The target was an ATP-cone domain-containing protein from Archaea.

Target sequence: MEVKKRDGSTEVFMTEKVVVSAVKSGASPEVAREIASSLSARTEKTMESSEIREYVLTELRSKGAASAADSWESYDREHKKRS

Starting minibinder sequence: SPELKKEVTKEVEELVEKIMKVPEGEIPKTIEEVLEKLLELAKKLSPKDVEDILIIAIADAVPKPYIPDDEGDFYSANKIALILLLPEFRKAIQ

All structures and binding effects described here were computed, and none was measured.

The first candidate carried Val62Pro, in a binder loop where valine had packed against target Lys24 and formed a backbone hydrogen bond with it. The variant was predicted to bind far less strongly than the starting design, which remained the baseline. Proline made no stable target contact, binder Ala59 lost its own hydrogen bond to Lys24, and binder Ile83 left target Val20. Proline restricts the backbone and lacks an amide hydrogen, so it probably disrupted the geometry around Lys24.

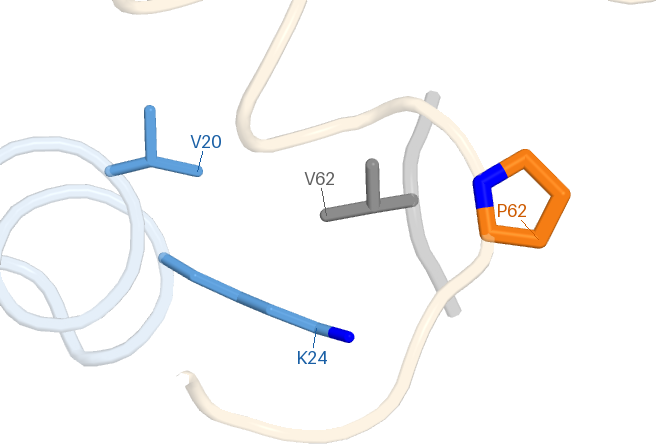
Val62Pro, with the old side chain in gray, the new one in orange, and target Val20 and Lys24 in blue. The close-ups each come from a single predicted structure, whose polar contacts are dashed; the text follows the consensus of the predictions, so the two can differ.

Lys48Asp reversed a charge in binder helix 3 that had lain close to the like charge of target Arg33. Binding was expected to be on par with the baseline's. Aspartate found no lasting partner, and the salt bridge from binder Arg90 to target Glu16 disappeared. Any repulsion from the lysine had apparently cost little.

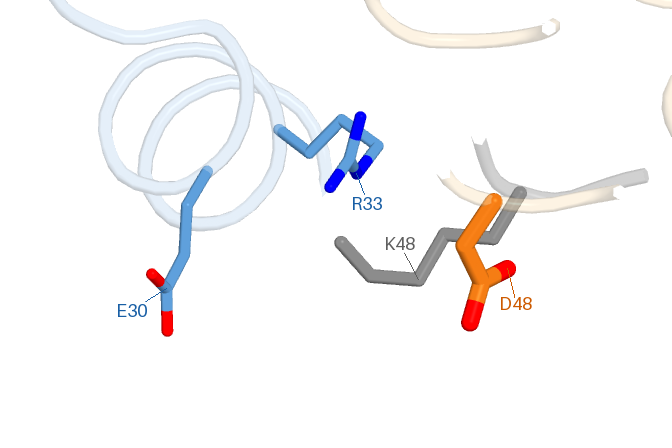
Lys48Asp, shown with target Glu30 and Arg33.

Glu51Gln neutralized a helix 3 residue that had only grazed target Arg33. The complex was predicted to form as readily as before. Glutamine stayed just as peripheral, suggesting that the charge contributed little in this design.

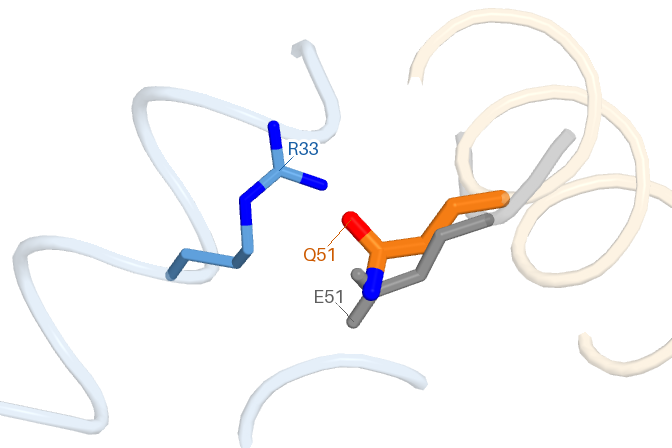
Glu51Gln beside target Arg33.

Asp70Thr replaced a binder loop residue that had formed a salt bridge with target Arg6. Bearing this edit, the binder held the target with essentially unchanged computed strength. Threonine packed against Arg6 instead, perhaps offsetting the lost charge pair. Binder Ile83 again left target Val20, so that loss alone was unlikely to explain the Val62Pro result.

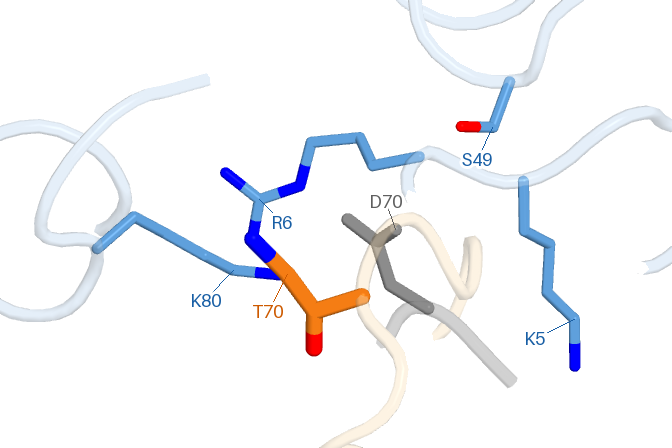
Asp70Thr among target Lys5, Arg6, Ser49 and Lys80.

Lys64Tyr placed an aromatic ring at a loop position that had rested on target Tyr75. In the prediction, the variant bound about as strongly as the baseline. Tyrosine contacted target Lys24, Ser25, Trp72 and Tyr75, with a backbone hydrogen bond to the last. However, binder Tyr66 lost its backbone hydrogen bond to target Ser21, and binder Arg90 its salt bridge to target Glu16, so gains and losses may have cancelled.

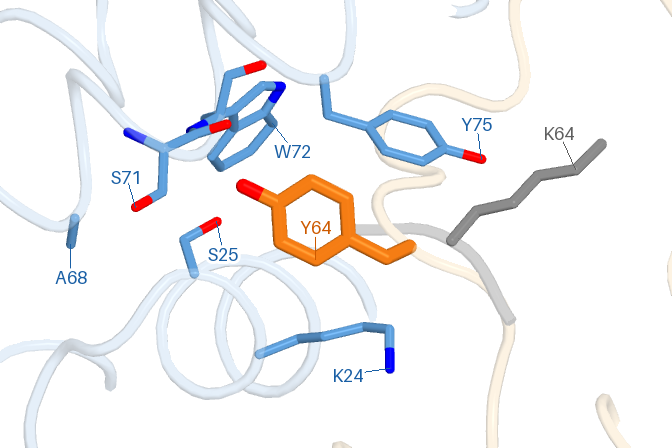
Lys64Tyr with target residues including Lys24, Ser25, Trp72 and Tyr75.

Pro68Ser altered a loop residue that had made only slight contact with target Lys17. Binding was expected to be stronger than the baseline's, and this candidate became the new baseline. Serine itself merely brushed target Val3, Glu11 and Ser49, but its neighbours engaged the target's strands and an adjoining loop. Binder Asp69 gained a backbone hydrogen bond to target Glu11, while binder Asp70 packed against target Lys5 and hydrogen-bonded to the backbone of target Arg6. Removing the proline ring probably freed the loop to settle there.

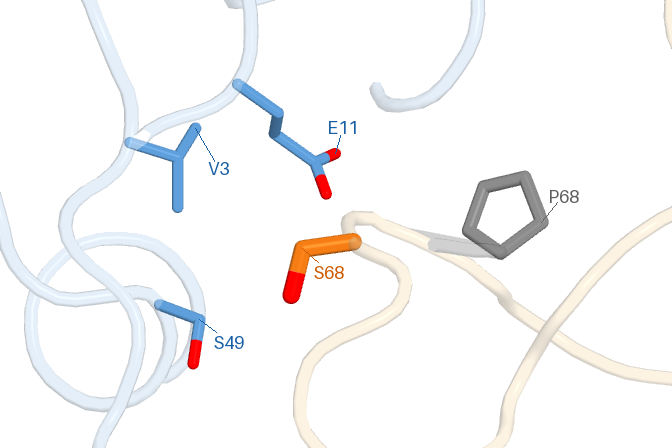
Pro68Ser near target Val3, Glu11 and Ser49, with the old binder laid onto the new pose.

Ala59Lys lengthened a helix 3 residue that had sat against target Val23 and Lys24, with a backbone hydrogen bond to the latter. The complex was predicted to form far less readily than with the Pro68Ser baseline. Lysine kept these contacts, but binder Ile58 came away from target Val20. A long, charged side chain probably fitted poorly where alanine had let the helices approach closely.

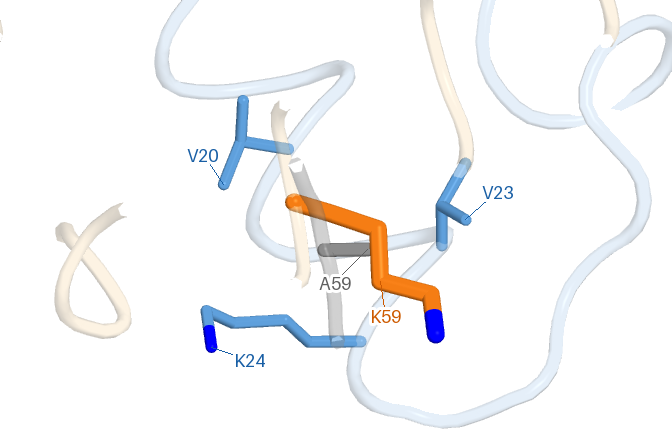
Ala59Lys facing target Val20, Val23 and Lys24.

Ile67Met exchanged a branched loop residue, which had lain against target Ile52, Arg53 and Trp72, for a more flexible one. With this edit, the modelled binder bound less strongly. The pose shifted, and methionine retained only Trp72. Binder Ile58 lost target Val20, and binder Asp69 lost its hydrogen bond to target Glu11. The compact shape of isoleucine may have anchored the loop in a way that hydrophobicity alone could not.

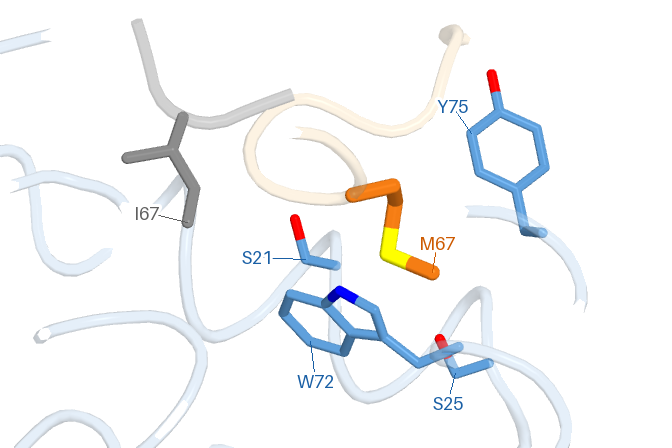
Ile67Met with target Ser21, Ser25, Trp72 and Tyr75, the old binder being laid onto the new pose.

Ala59Arg replaced the small helix 3 residue nestled against target Val23 and Lys24. The variant was predicted to bind far less strongly. Arginine preserved the local contacts, but the pose moved, separating binder Ile58 from target Val20 and binder Ile67 from target Ile52. Binder Asp69 traded its hydrogen bond to target Glu11 for a salt bridge with target Arg6. As with lysine, either bulk or positive charge beside Lys24 could have been responsible.

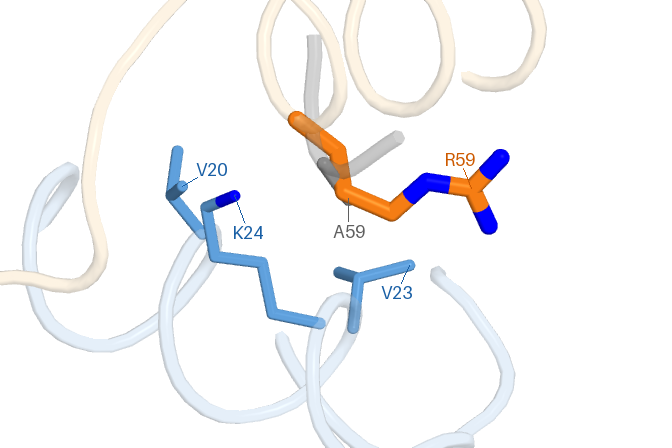
Ala59Arg facing target Val20, Val23 and Lys24.

Pro87Arg changed a residue of binder helix 4 that had packed against target Glu16. Expected binding was stronger than the baseline's, and Pro68Ser+Pro87Arg became the baseline. Arginine kept that packing, formed a salt bridge with Glu16 and reached target Met14, which binder Leu84 no longer touched. Elsewhere, binder Glu51 paired with target Arg33, and binder Lys64 and Ser68 met target His79 and Lys5, respectively. The gain could have come from charge, wider packing or removal of a helical proline, which this candidate alone could not distinguish.

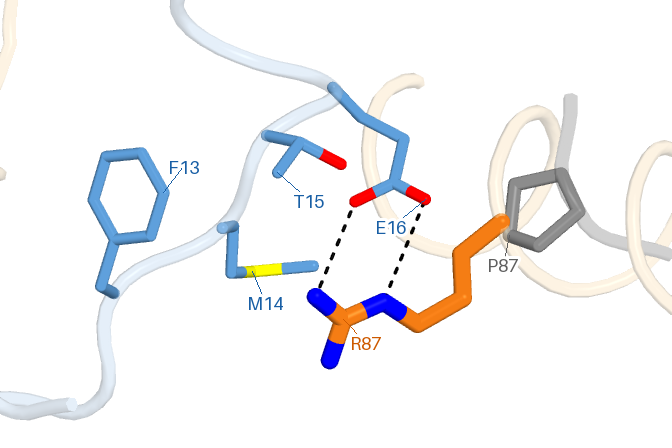
Pro87Arg alongside target Phe13, Met14, Thr15 and Glu16.

Pro2Leu lay in binder helix 1, where proline had made no persistent target contact. The complex was computed to form as readily as the baseline's. Leucine made none either, as befitted a position away from the interface.

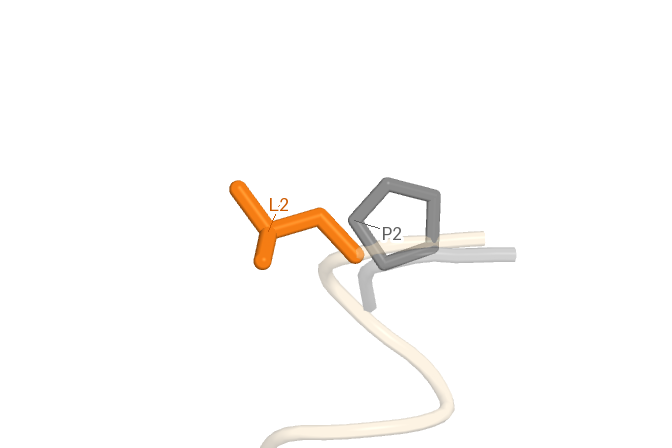
Pro2Leu, with no target residue near enough to be drawn.

Tyr66Gln replaced a loop residue that had leaned on target Lys17 and formed a backbone hydrogen bond with target Ser21. Carrying this edit, the binder was predicted to bind less strongly. Glutamine only skimmed target Lys17 and Tyr75, and the hydrogen bond was gone. Despite some new packing elsewhere, binder Pro65 lost target Trp72 and Tyr75, and binder Lys64 lost target His79. The cost probably reflected a loosening of this whole stretch of loop.

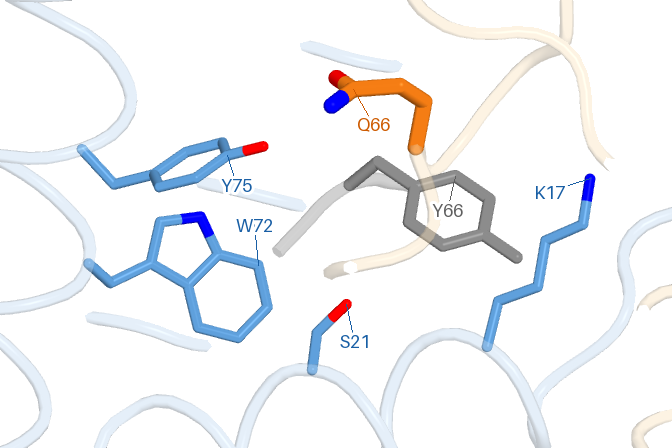
Tyr66Gln among target Lys17, Ser21, Trp72 and Tyr75.

Arg87Glu reversed the charge of the helix 4 residue that had packed against target Met14 and Glu16 and paired with the latter. The variant bound about as strongly in the prediction. Glutamate kept the packing despite the like charge of Glu16, against which binder Arg90 now also rested. The salt bridge from position 87 therefore seemed dispensable.

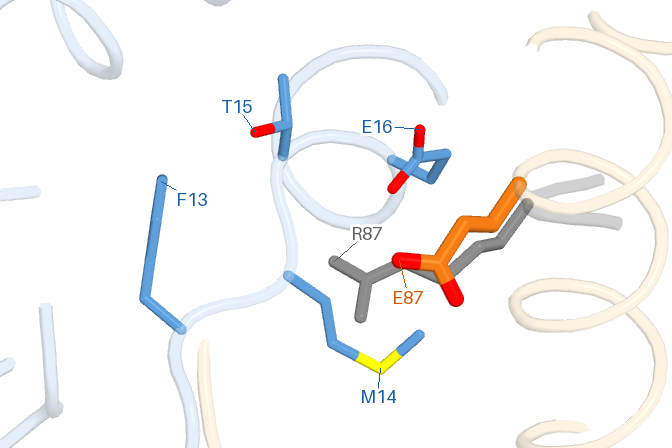
Arg87Glu alongside target Phe13, Met14, Thr15 and Glu16.

Tyr66Lys put a positive charge in place of the loop tyrosine that had contacted target Lys17 and Ser21. Binding was expected to match the baseline's. Lysine gave up Lys17 but, unlike glutamine, kept the backbone hydrogen bond to Ser21. Among other adjustments, binder Ile67 exchanged target Ser49 and Arg53 for Val18. Backbone placement appeared to matter more here than the aromatic ring.

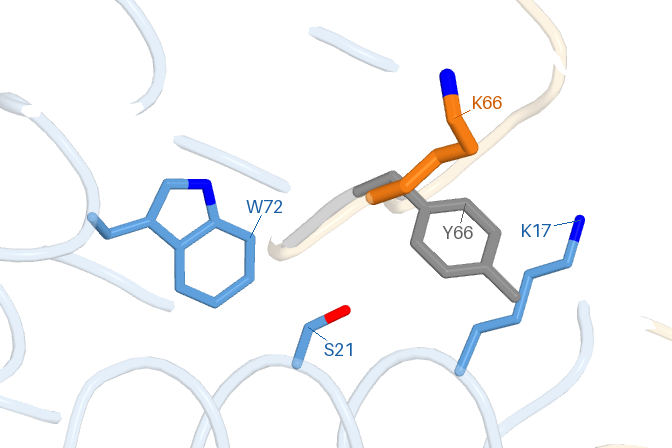
Tyr66Lys near target Lys17, Ser21 and Trp72.

Tyr66Arg replaced the same tyrosine, with its packing on target Lys17 and its hydrogen bond to target Ser21. The modelled complex formed about as readily as the baseline's. Arginine behaved like lysine, retaining the backbone bond while the neighbouring contacts rearranged similarly, which supported the same interpretation.

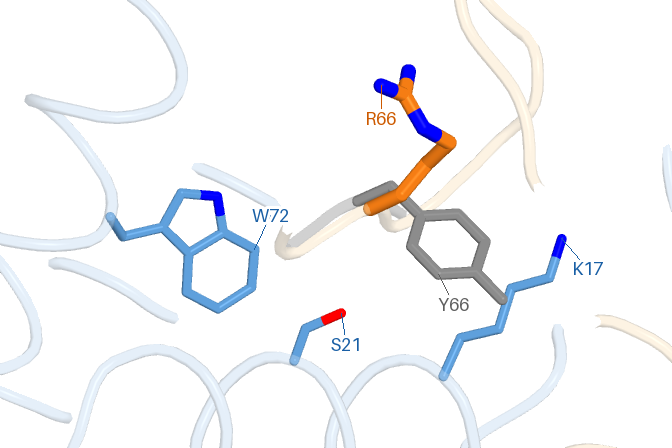
Tyr66Arg near target Lys17, Ser21 and Trp72.

Ile56Trp enlarged a helix 3 residue that had rested on target Pro29. With tryptophan in place, the binder's predicted binding strength was essentially unchanged. The ring kept Pro29 and also reached target Val23. This position evidently had room for bulk, although the added contact brought no clear benefit.

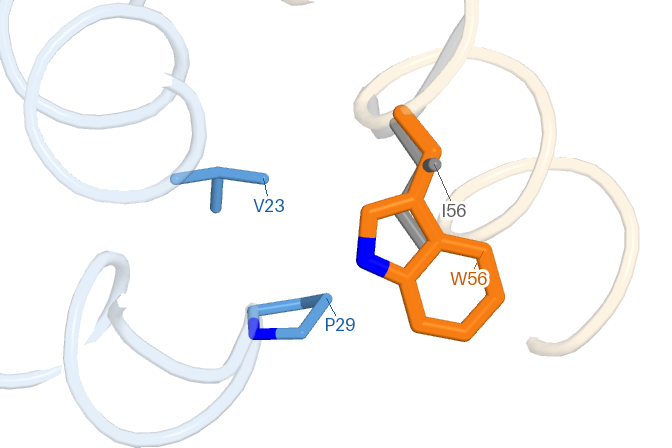
Ile56Trp with target Val23 and Pro29.

Arg87Tyr removed the charge from the helix 4 residue that had covered target Met14 and formed a salt bridge with target Glu16. The variant was computed to bind about as strongly. Tyrosine packed against both residues, and binder Arg90 added packing on Glu16. Since positive, negative and aromatic side chains fared alike, the advantage over proline probably lay in reaching Met14 or in a less constrained helical backbone.

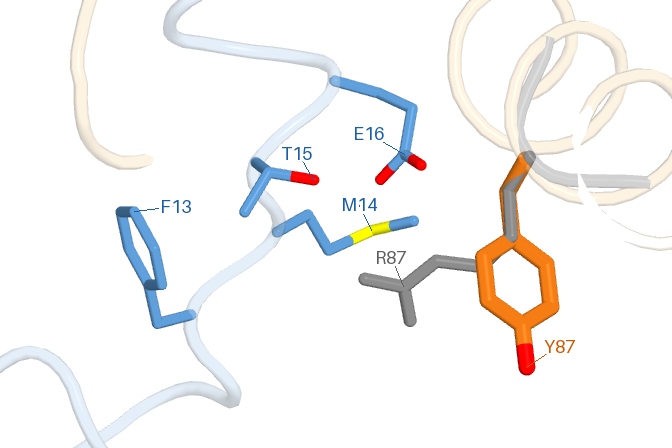
Arg87Tyr alongside target Phe13, Met14, Thr15 and Glu16.

Pro63Thr changed a loop residue at the fringe of target Lys24 and Tyr75. Expected binding was level with the baseline's. Threonine touched those residues just as lightly, suggesting that removing a loop proline was not helpful in itself.

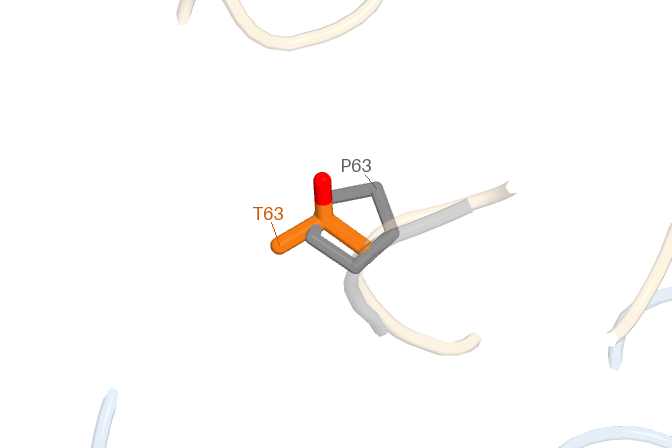
Pro63Thr, with no target residue close enough to be drawn.

Ile67Pro replaced the loop residue that had packed against target Ser49, Ile52, Arg53 and Trp72. The complex was predicted to form as readily as before. The pose shifted, and proline lay against target Arg53, Trp72 and Asp76. Binder Pro65 lost target Trp72 and Tyr75, but binder Lys64 engaged both while leaving target His79. This compensation, together with a compact side chain that retained Arg53, may explain why proline was tolerated where methionine had not been.

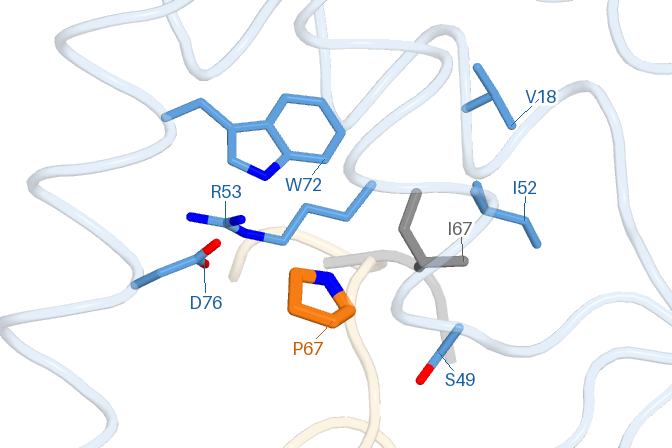
Ile67Pro among target Val18, Ser49, Ile52, Arg53, Trp72 and Asp76.

The best design overall was Pro68Ser+Pro87Arg, which was predicted to bind far more strongly than the starting design, through a confidently modelled interface.

Final minibinder sequence: SPELKKEVTKEVEELVEKIMKVPEGEIPKTIEEVLEKLLELAKKLSPKDVEDILIIAIADAVPKPYISDDEGDFYSANKIALILLLREFRKAIQ

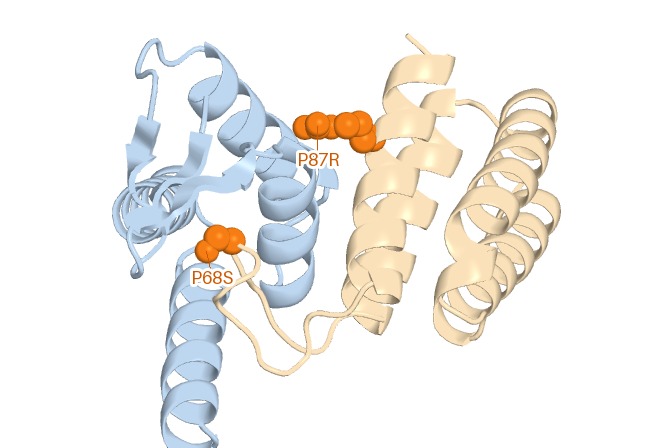
The whole final complex, with the target in pale blue, the binder in pale orange, and the side chains changed by Pro68Ser+Pro87Arg as orange spheres.

Taken together, the predictions favored a binder whose helix 3 laid hydrophobic Ile55, Ile58 and a small Ala59 against target Val19, Val20 and Val23, with Ala59 and Val62 holding target Lys24 through backbone hydrogen bonds. In the binder loop, they favored a residue 66 that preserved the backbone bond to target Ser21, a compact isoleucine or proline at 67, and serine over proline at 68, which apparently let Asp69 and Asp70 reach the target's strands. In helix 4, they favored a residue 87 long enough to span target Met14 and Glu16, whatever its charge. The choices to avoid were long, positive side chains at 59, proline at 62, glutamine at 66 and methionine at 67, whereas the charge changes tried at 48, 51 and 70 and the added aromatic bulk at 56 and 64 made little predicted difference.